Review of a minibinder against a Flavobacterium lipoprotein

Target, a Flavobacterium lipoprotein or possibly one domain of it: MMLLSLVMARSCDKQENEEMKNTTVEYSAVSRGKYLNINFHDDKLSIIDKRDGTPRDYILANADWKALAKLYKTIKLEALSTYKDPTQKRFYDGAAVASLRVIYDGKTYETTSFDHGFPPKEIEEFVNKIVSFATPSTQ

Starting binder, 68 residues: QNQSDAEFIREMEQERRDMFYDLYQIYRRRDGDAAAALRRARREFARYDRGWGRILELRLEQRRRRAQ

Backbone model:
């Protein structure tokens, strides 16, 4: 039992790292006056924060990549399309329409729409980490 | 600012139209099915657009306050 558990733990840990490898993630948030597209593949991040804007490309710092991979571990890809948006602000206050899309192993998984800033509970930490990479940091 | 209220309203209306197109493009890229993407974009946009008149008035008010 214990020896089998150790082997399975190693396999799960290795499998989780490999799953985040070769994974493409796209986060989009669109409204009047807002355009945000955050796209990354492995540790290569591309951000467009203006309609017709030039992509800004980055390599995620190792710590950010590890944190993102850990959060990704909690994501049930097969369930992404079933998560319920907790708020309806985009229909009344003009909040941006957001969604998350993941491409892994040739398969595409995506949420329905939700309010930017108010993601479904099941993906909240993952989405918030992704969005943090695009938070404007004017020196 | 030199921009008139009419110019601001025209810009807001253009941004509104651009939003519909942006929604369609996002869904089209993801769904691969143009008809489904159009239906989804229309659904999301219609809900968003329901209160546009009030949203526009609020944005005009905010613009005037910033211009003071």
């Amino acid at each position: 039992m214990m020896l089998l558990s150790l082997v399975m733990a190693r396999s799960c840990d290795k499998q989780e790292n490999e799953e985040m490898k070769n994974t493409t993630v796209e986060y989009s948030a669109v409204s009047r006056g807002k355009y945000l597209n955050i796209n990354f593949h492995d540790d290569k991040l591309s951000i467009i924060d203006k309609r017709d804007g030039t992509p800004r490309d980055y390599i995620l710092a190792n710590a950010d990549w590890k944190a993102l991979a850990k959060l990704y571990k909690t994501i049930k890809l097969e369930a992404l399309s079933t998560y319920k948006d907790p708020t309806q602000k985009r229909f009344y206050d003009g909040a941006a329409v957001a969604s998350l899309r993941v491409i892994y192993d040739g398969k595409t998984y995506e949420t329905t729409s939700f309010d930017h800033g108010f993601p479904p509970k099941e993906i909240e930490e993952f989405v918030n980490k992704i969005v943090s990479f695009a938070t404007p940091s004017t020196q | 600012q030199n921009q008139s209220d009419a110019e601001f309203i025209r810009e807001m209306e253009q941004e509104r139209r651009d939003m519909f197109y942006d929604l369609y493009q996002i869904y089209r890229r993801r769904d691969g099915d143009a008809a489904a993407a159009l239906r989804r974009a229309r659904r999301e946009f219609a809900r968003y657009d329901r209160g546009w008149g009030r949203i526009l008035e609020l944005r005009l008010e905010q613009r005037r306050r910033r211009a003071q």

The site on the target combined strand residues, including E26, V30, Y35, V97, S99, R101 and E110, with a helical stretch at R90, F91 and Y92 and loop residues such as R32, R51 and D93. All structures and binding outcomes here were computed, and none was measured.

Each candidate was made by mutating the reference, meaning the best binder up to that point. The starting binder, which the prediction could not place reliably on the target, was the first reference.

Candidate 1. Under D to N at position 18 and E to Q at position 44, predicted affinity went down. The mutations replaced an acid with its neutral amide in the binder's first and second helices, respectively. Neither binder had a dependable placement, so contacts could not explain the decline.

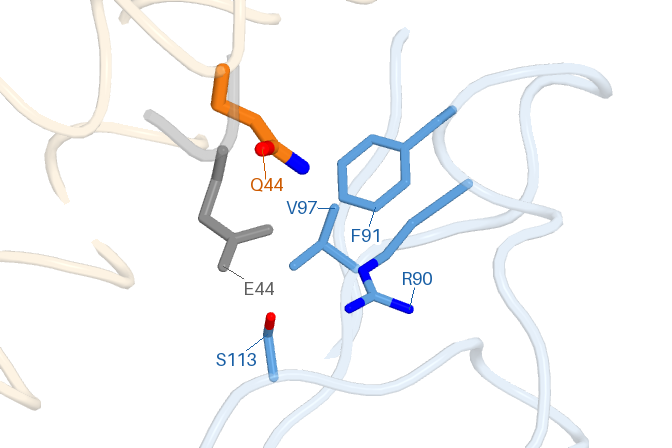
E to Q at position 44 with target R90, F91, V97 and S113; close-ups show the old side chain in gray, the new one in orange and target residues in blue. These views use one predicted model apiece and draw its polar contacts as dashes; the text goes by what most predictions agree on, which may be fewer bonds.

Candidate 2. The binder with Y to L at position 27 and R to L at position 30 was predicted to be comparable to the reference. Replacing an aromatic ring and a positive charge with leucines on the first helix left the binding mode unresolved, and neither mutation was kept.

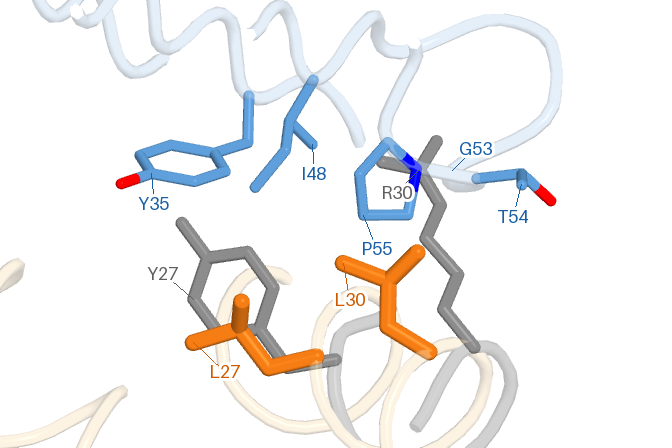
Y to L at position 27 and R to L at position 30, with the old binder laid onto the new pose near target Y35, I48 and P55.

Candidate 3. The variant with R to E at position 30 and W to Q at position 52 showed reduced binding in the prediction. It reversed a charge on the first helix and removed a large ring from the second. Its position on the target remained uncertain.

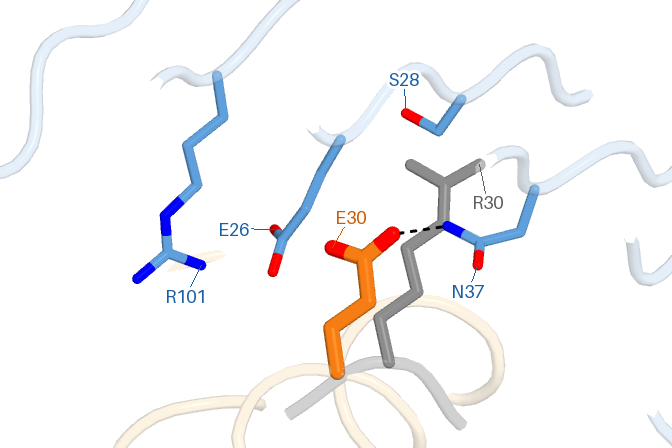
R to E at position 30, with the old binder laid onto the new pose near target E26, S28, N37 and R101.

Candidate 4. With L to R at position 23 and Y to R at position 48, the computed binding verdict worsened. Each helix traded a largely hydrophobic side chain for a positive one. Such groups are costly to bury, although there were no reliable contacts to show that this was the cause.

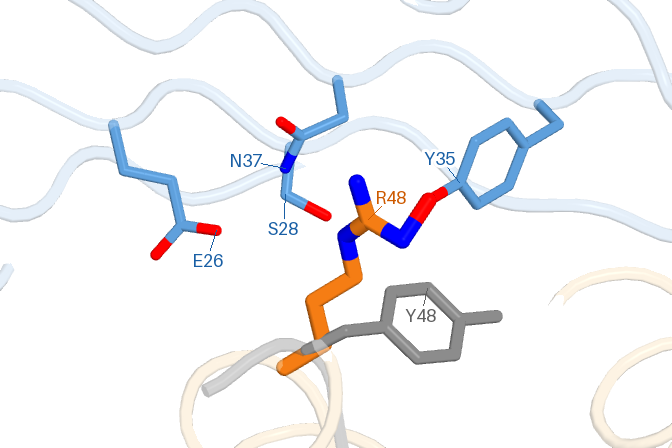
Y to R at position 48, with the old binder laid onto the new pose near target E26, S28, Y35 and N37.

Candidate 5. Under R to K at position 30 and R to Q at position 47, modelled affinity fell. Lysine preserved the charge on the first helix, while glutamine removed one from the second. No credible interface emerged to account for the loss.

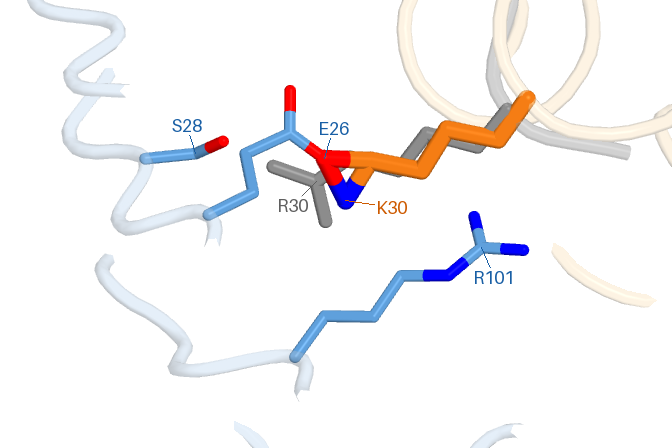
R to K at position 30, with the old binder laid onto the new pose near target E26, S28 and R101.

Candidate 6. The binder with D to M at position 22 and R to L at position 30 was a weaker predicted hit than the reference. Both mutations made the first helix more hydrophobic, but the added nonpolar surface did not settle it on the target.

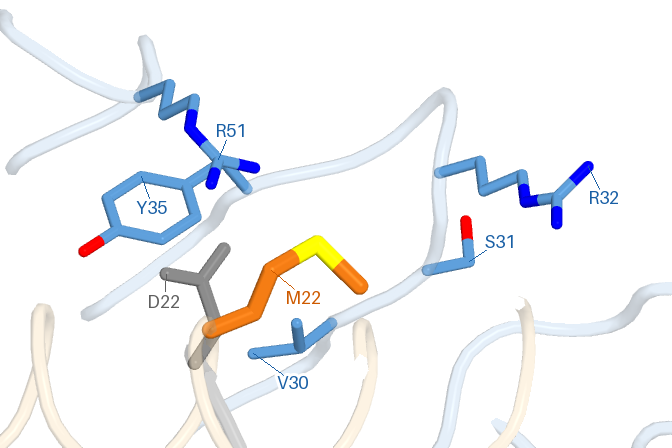
D to M at position 22 with target V30, S31, R32, Y35 and R51.

Candidate 7. The variant with R to A at position 47 showed reduced computed binding. As a lone mutation, it indicated that arginine was preferred to alanine at this second-helix position. The structures were too uncertain to say why.

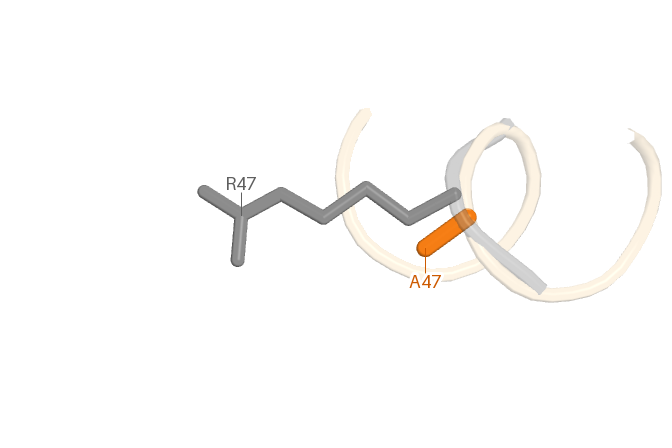
R to A at position 47, with the old binder laid onto the new pose and no target residue close enough to draw.

Candidate 8. For E to D at position 15 and D to E at position 22, the verdict was poorer predicted binding. One acid on the first helix became shorter and the other longer. Reach may have mattered, since charge was unchanged, but there was no firm placement to check this against.

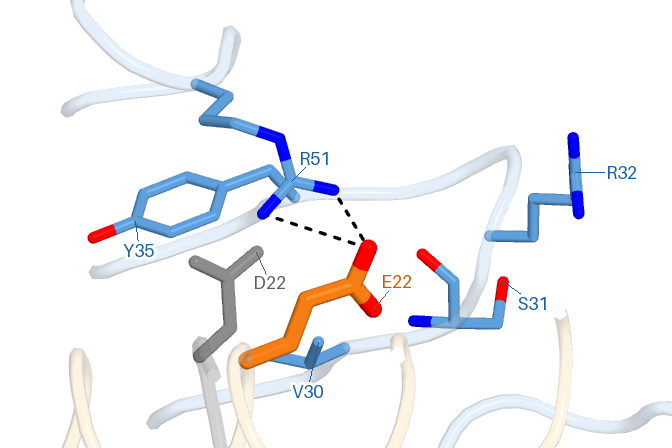
D to E at position 22 with target V30, S31, R32, Y35 and R51.

Candidate 9. Under R to S at position 30 and E to W at position 44, expected affinity dropped. A small polar group on the first helix and a bulky ring on the second replaced charged residues. The binder again lacked a defined interface.

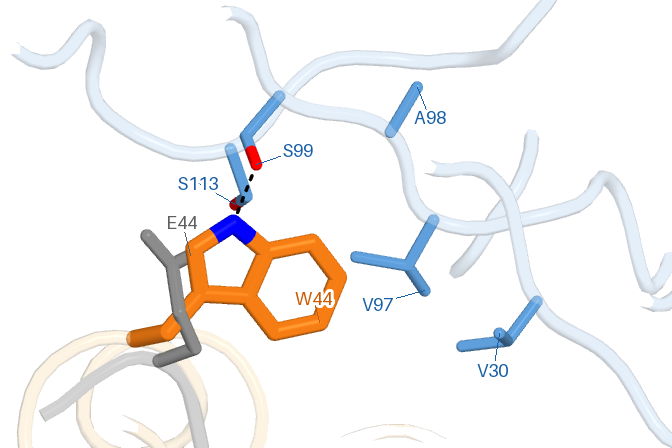
E to W at position 44, with the old binder laid onto the new pose near target V30, V97, S99 and S113.

Candidate 10. The binder with R to Q at position 16 and D to E at position 22 was modelled as a weaker hit, with no reliable placement. Both candidates with glutamate at position 22 had now lost ground, though each carried another first-helix mutation. The starting binder remained the reference.

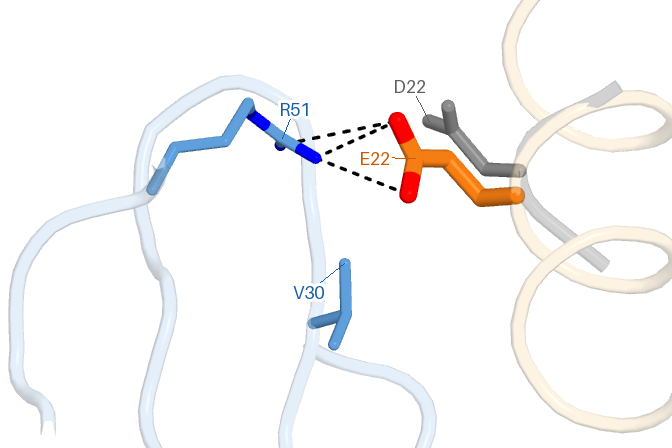
D to E at position 22, with the old binder laid onto the new pose near target V30 and R51.

Candidate 11. The variant with D to N at position 18 and R to W at position 30 showed greatly improved predicted binding. A well-defined interface appeared for the first time. On the first helix, N18 rested against target R51, while W30 lay against target E26, S99 and R101, hydrogen-bonding to E26 and through the backbone to R101. Tryptophan offers a broad face to cover long side chains and a ring NH to donate a hydrogen bond, a combination that L, E, K and S had lacked. That made W30 a plausible driver, especially as N18 had appeared in the unsuccessful candidate 1, but neither was tested alone. Both were carried into the new reference.

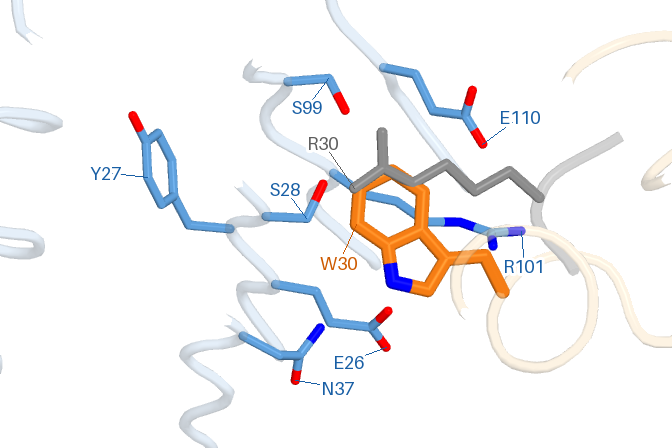
R to W at position 30 with target E26, S28, N37, S99, R101 and E110.

Candidate 12. With R to H at position 29 and R to Q at position 40, the computed verdict worsened sharply. In the reference, R29 on the first helix hydrogen-bonded to target Y35, and R40 on the second formed a salt bridge with target E110. After the mutations, the binder could no longer be placed reliably. The shorter, largely neutral replacements probably could not sustain those links, though their separate costs were unknown.

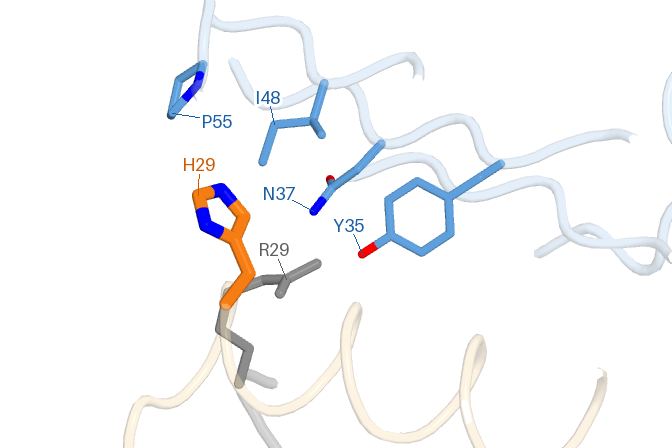
R to H at position 29 with target Y35, N37, I48 and P55.

Candidate 13. Under D to N at position 22 and Q to E at position 25, predicted affinity held about steady. Binder D22 had lain against target V30, Y35 and R51, forming a salt bridge with R51. The binder shifted, and E25, about a helical turn along and previously without a stable contact, took over that role. N22 touched target V30 and S31, and binder I26 met target V30 and V97, while binder N18, M19 and L23 lost their earlier contacts. An acid facing R51 apparently could come from either position. The reference was retained.

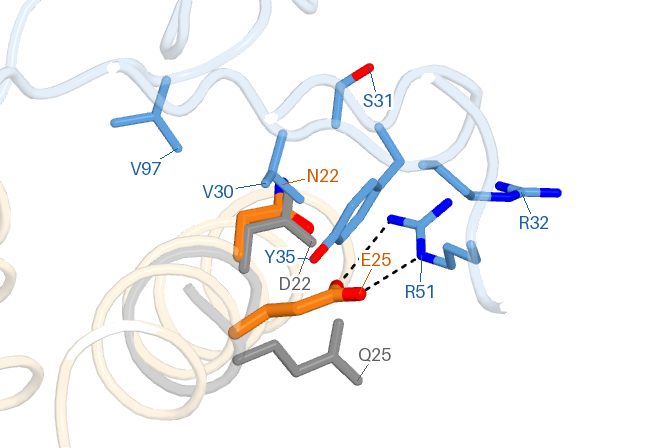
D to N at position 22 and Q to E at position 25, with the old binder laid onto the new pose near target V30, Y35 and R51.

Candidate 14. The binder with A to V at position 41 was predicted to be a much stronger hit and became the reference. Neither residue at this second-helix position touched the target consistently, yet contacts changed elsewhere. Binder E15 gained a salt bridge with target R32, binder L23 reached target V97, and binder Y48 moved from V97 to target F91. Binder D22 left target V30, and an unfavorable approach between binder R47 and target R90 disappeared. The gain belonged to this single mutation, perhaps because the larger side chain adjusted how the binder's helices sat together.

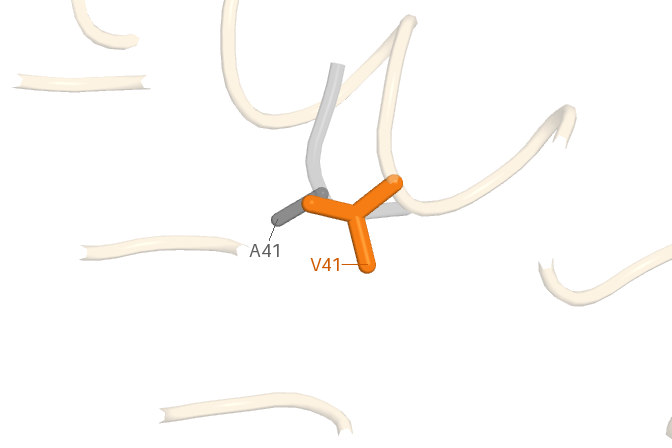
A to V at position 41, with no target residue close enough to draw.

Candidate 15. The variant with M to W at position 19 and Y to L at position 48 showed greatly reduced binding in the model. On the first helix, W19 kept methionine's contacts with target S31 and R32, added V30 and V97, and hydrogen-bonded to the V30 backbone. On the second, L48 touched target R90 and F91 but had no hydroxyl to maintain tyrosine's hydrogen bonds to target R32 and D93. Binder I55 also came away from target Y92 and D93, and binder R59 lost its salt bridge with D93. Losing this patch probably outweighed the added contacts, although the bulk of W19 could have contributed.

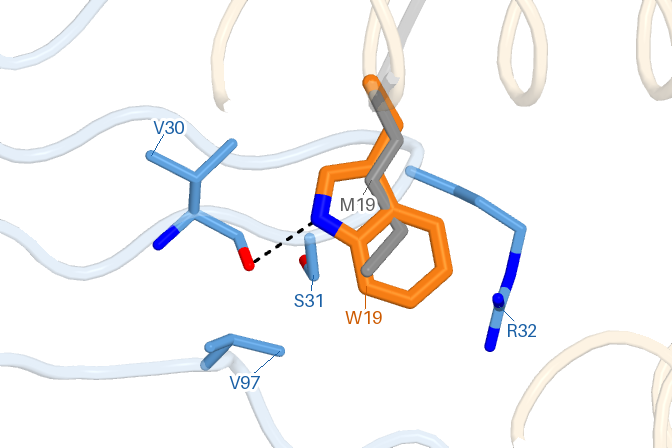
M to W at position 19 with target V30, S31, R32 and V97.

Candidate 16. For R to H at position 29 and I to Y at position 55, the verdict was far poorer predicted binding. Binder R29, which by now formed a salt bridge with target E26, gave way to a histidine that hydrogen-bonded to target E26 and N37. On the second helix, Y55 kept isoleucine's contact with target Y92 but not D93. Binder Y48 and R59 lost their links to D93 too. Histidine at position 29 had now featured in two large losses, never alone, so either the missing charge or the disturbed D93 patch could have been responsible.

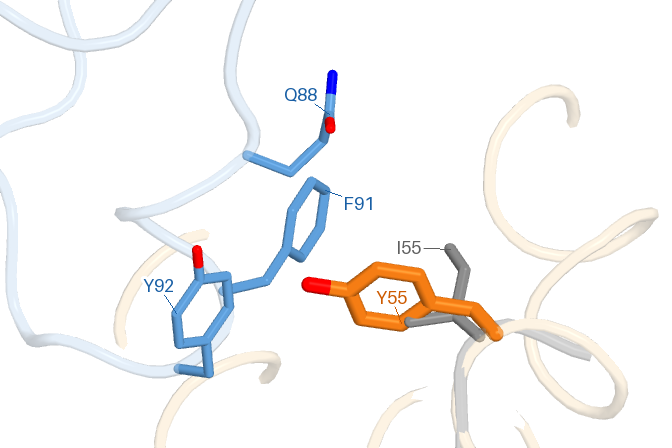
I to Y at position 55, with the old binder laid onto the new pose near target Q88, F91 and Y92.

Candidate 17. Under E to I at position 44 and I to F at position 55, modelled affinity stayed about level. I44 kept the contact with target V97 but gave up glutamate's salt bridge with target R90 and hydrogen bond to S113. F55 left target Y92 and D93 for R32. Binder R59 lost both its salt bridge with D93 and its repulsive approach to R32. Possibly in compensation, binder Y27 hydrogen-bonded to target S99, binder W30 reached target L100, and binder Y48 settled against D93. Losing the R59 bridge therefore seemed insufficient to explain the preceding two declines. Neither mutation was kept.

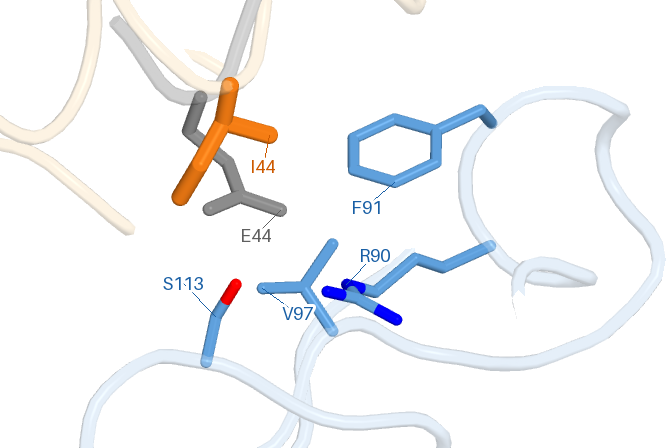
E to I at position 44 with target R90, F91, V97 and S113.

Candidate 18. The binder with D to Y at position 31 and I to V at position 55 was a comparable predicted hit to the reference. On the first helix, D31 had sat near the like charge of target E110, whereas Y31 lay against it and formed a hydrogen bond. V55 preserved the contacts with target Y92 and D93. Binder R40 gained hydrogen bonds to target S99, S113 and the T111 backbone, while binder Y48 lost its bond to target R32. The contacts did not explain why relieving the repulsion brought no net gain, and the reference stood.

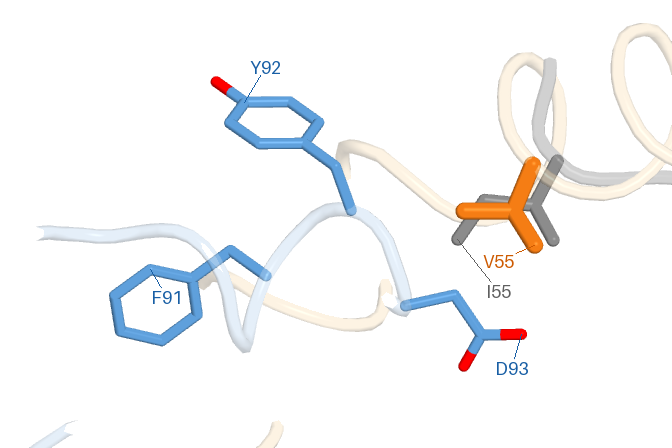
I to V at position 55 with target F91, Y92 and D93.

Candidate 19. The variant with Y to W at position 27 and G to N at position 51 showed improved predicted binding. Binder Y27 had only grazed target V97 and S99, while the larger W27 lay against V97 and hydrogen-bonded to S99. On the second helix, glycine had made no lasting contact, whereas N51 hydrogen-bonded to the backbone of target F91 and touched Y92. Binder W30 also reached target L100, and binder R40 and R59 bonded to the backbones of target T111 and D93, respectively. Both mutations appeared to fill underused space, so neither could take sole credit. Both were kept.

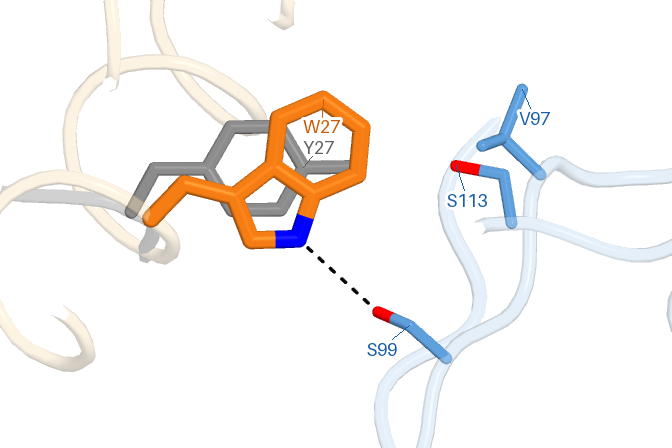
Y to W at position 27 with target V97, S99 and S113.

Candidate 19 was the best design overall, with a confidently modelled interface and far better predicted binding than the start. It carried N18, W27, W30, V41 and N51.

Final binder: QNQSDAEFIREMEQERRNMFYDLYQIWRRWDGDAAAALRRVRREFARYDRNWGRILELRLEQRRRRAQ

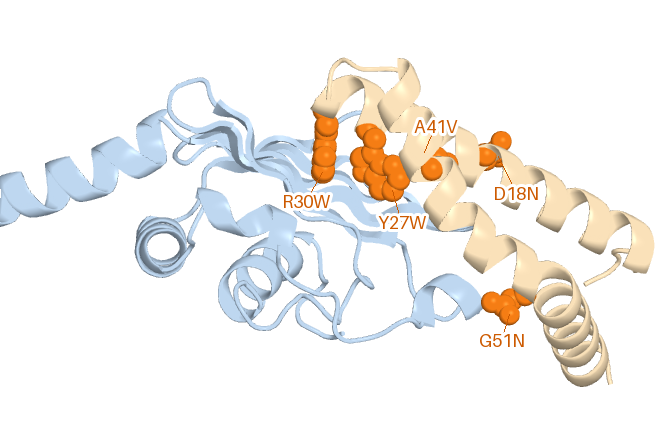
The final complex, with the target in pale blue, the binder in pale orange and side chains that differ from the start as orange spheres.

On the binder's first helix, the predictions favored large rings able to donate hydrogen bonds: W30 over target E26, S99 and R101, and W27 at target V97 and S99. Binder M19, L23 and I26 supplied nonpolar contact along the target surface from S28 to Y35 and at V97. Complementary charges surrounded them, with binder E15 facing target R32, binder D22 facing target R51 beside neutral N18, and binder R29 facing target E26.

On the second helix, they favored valine over alanine at position 41, away from the target, and R40 opposite target E110. Binder R47, Y48, N51 and I55 covered the target's F91 to D93 stretch with a mix of nonpolar contact and hydrogen bonds. The bond from Y48 to D93 looked worth preserving, since it vanished in both large losses that retained an interface. The salt bridges from binder E44 and R59 appeared more negotiable.

The predictions argued against combinations that removed binder R29, R40 or Y48, and against adding bulk at the expense of the D93 patch. They also disfavored leucine pairs or other generic hydrophobic swaps as a route to improvement, since none of those tried brought a gain. Most mutations came in pairs, so these preferences were less certain than the isolated predicted benefit of V41.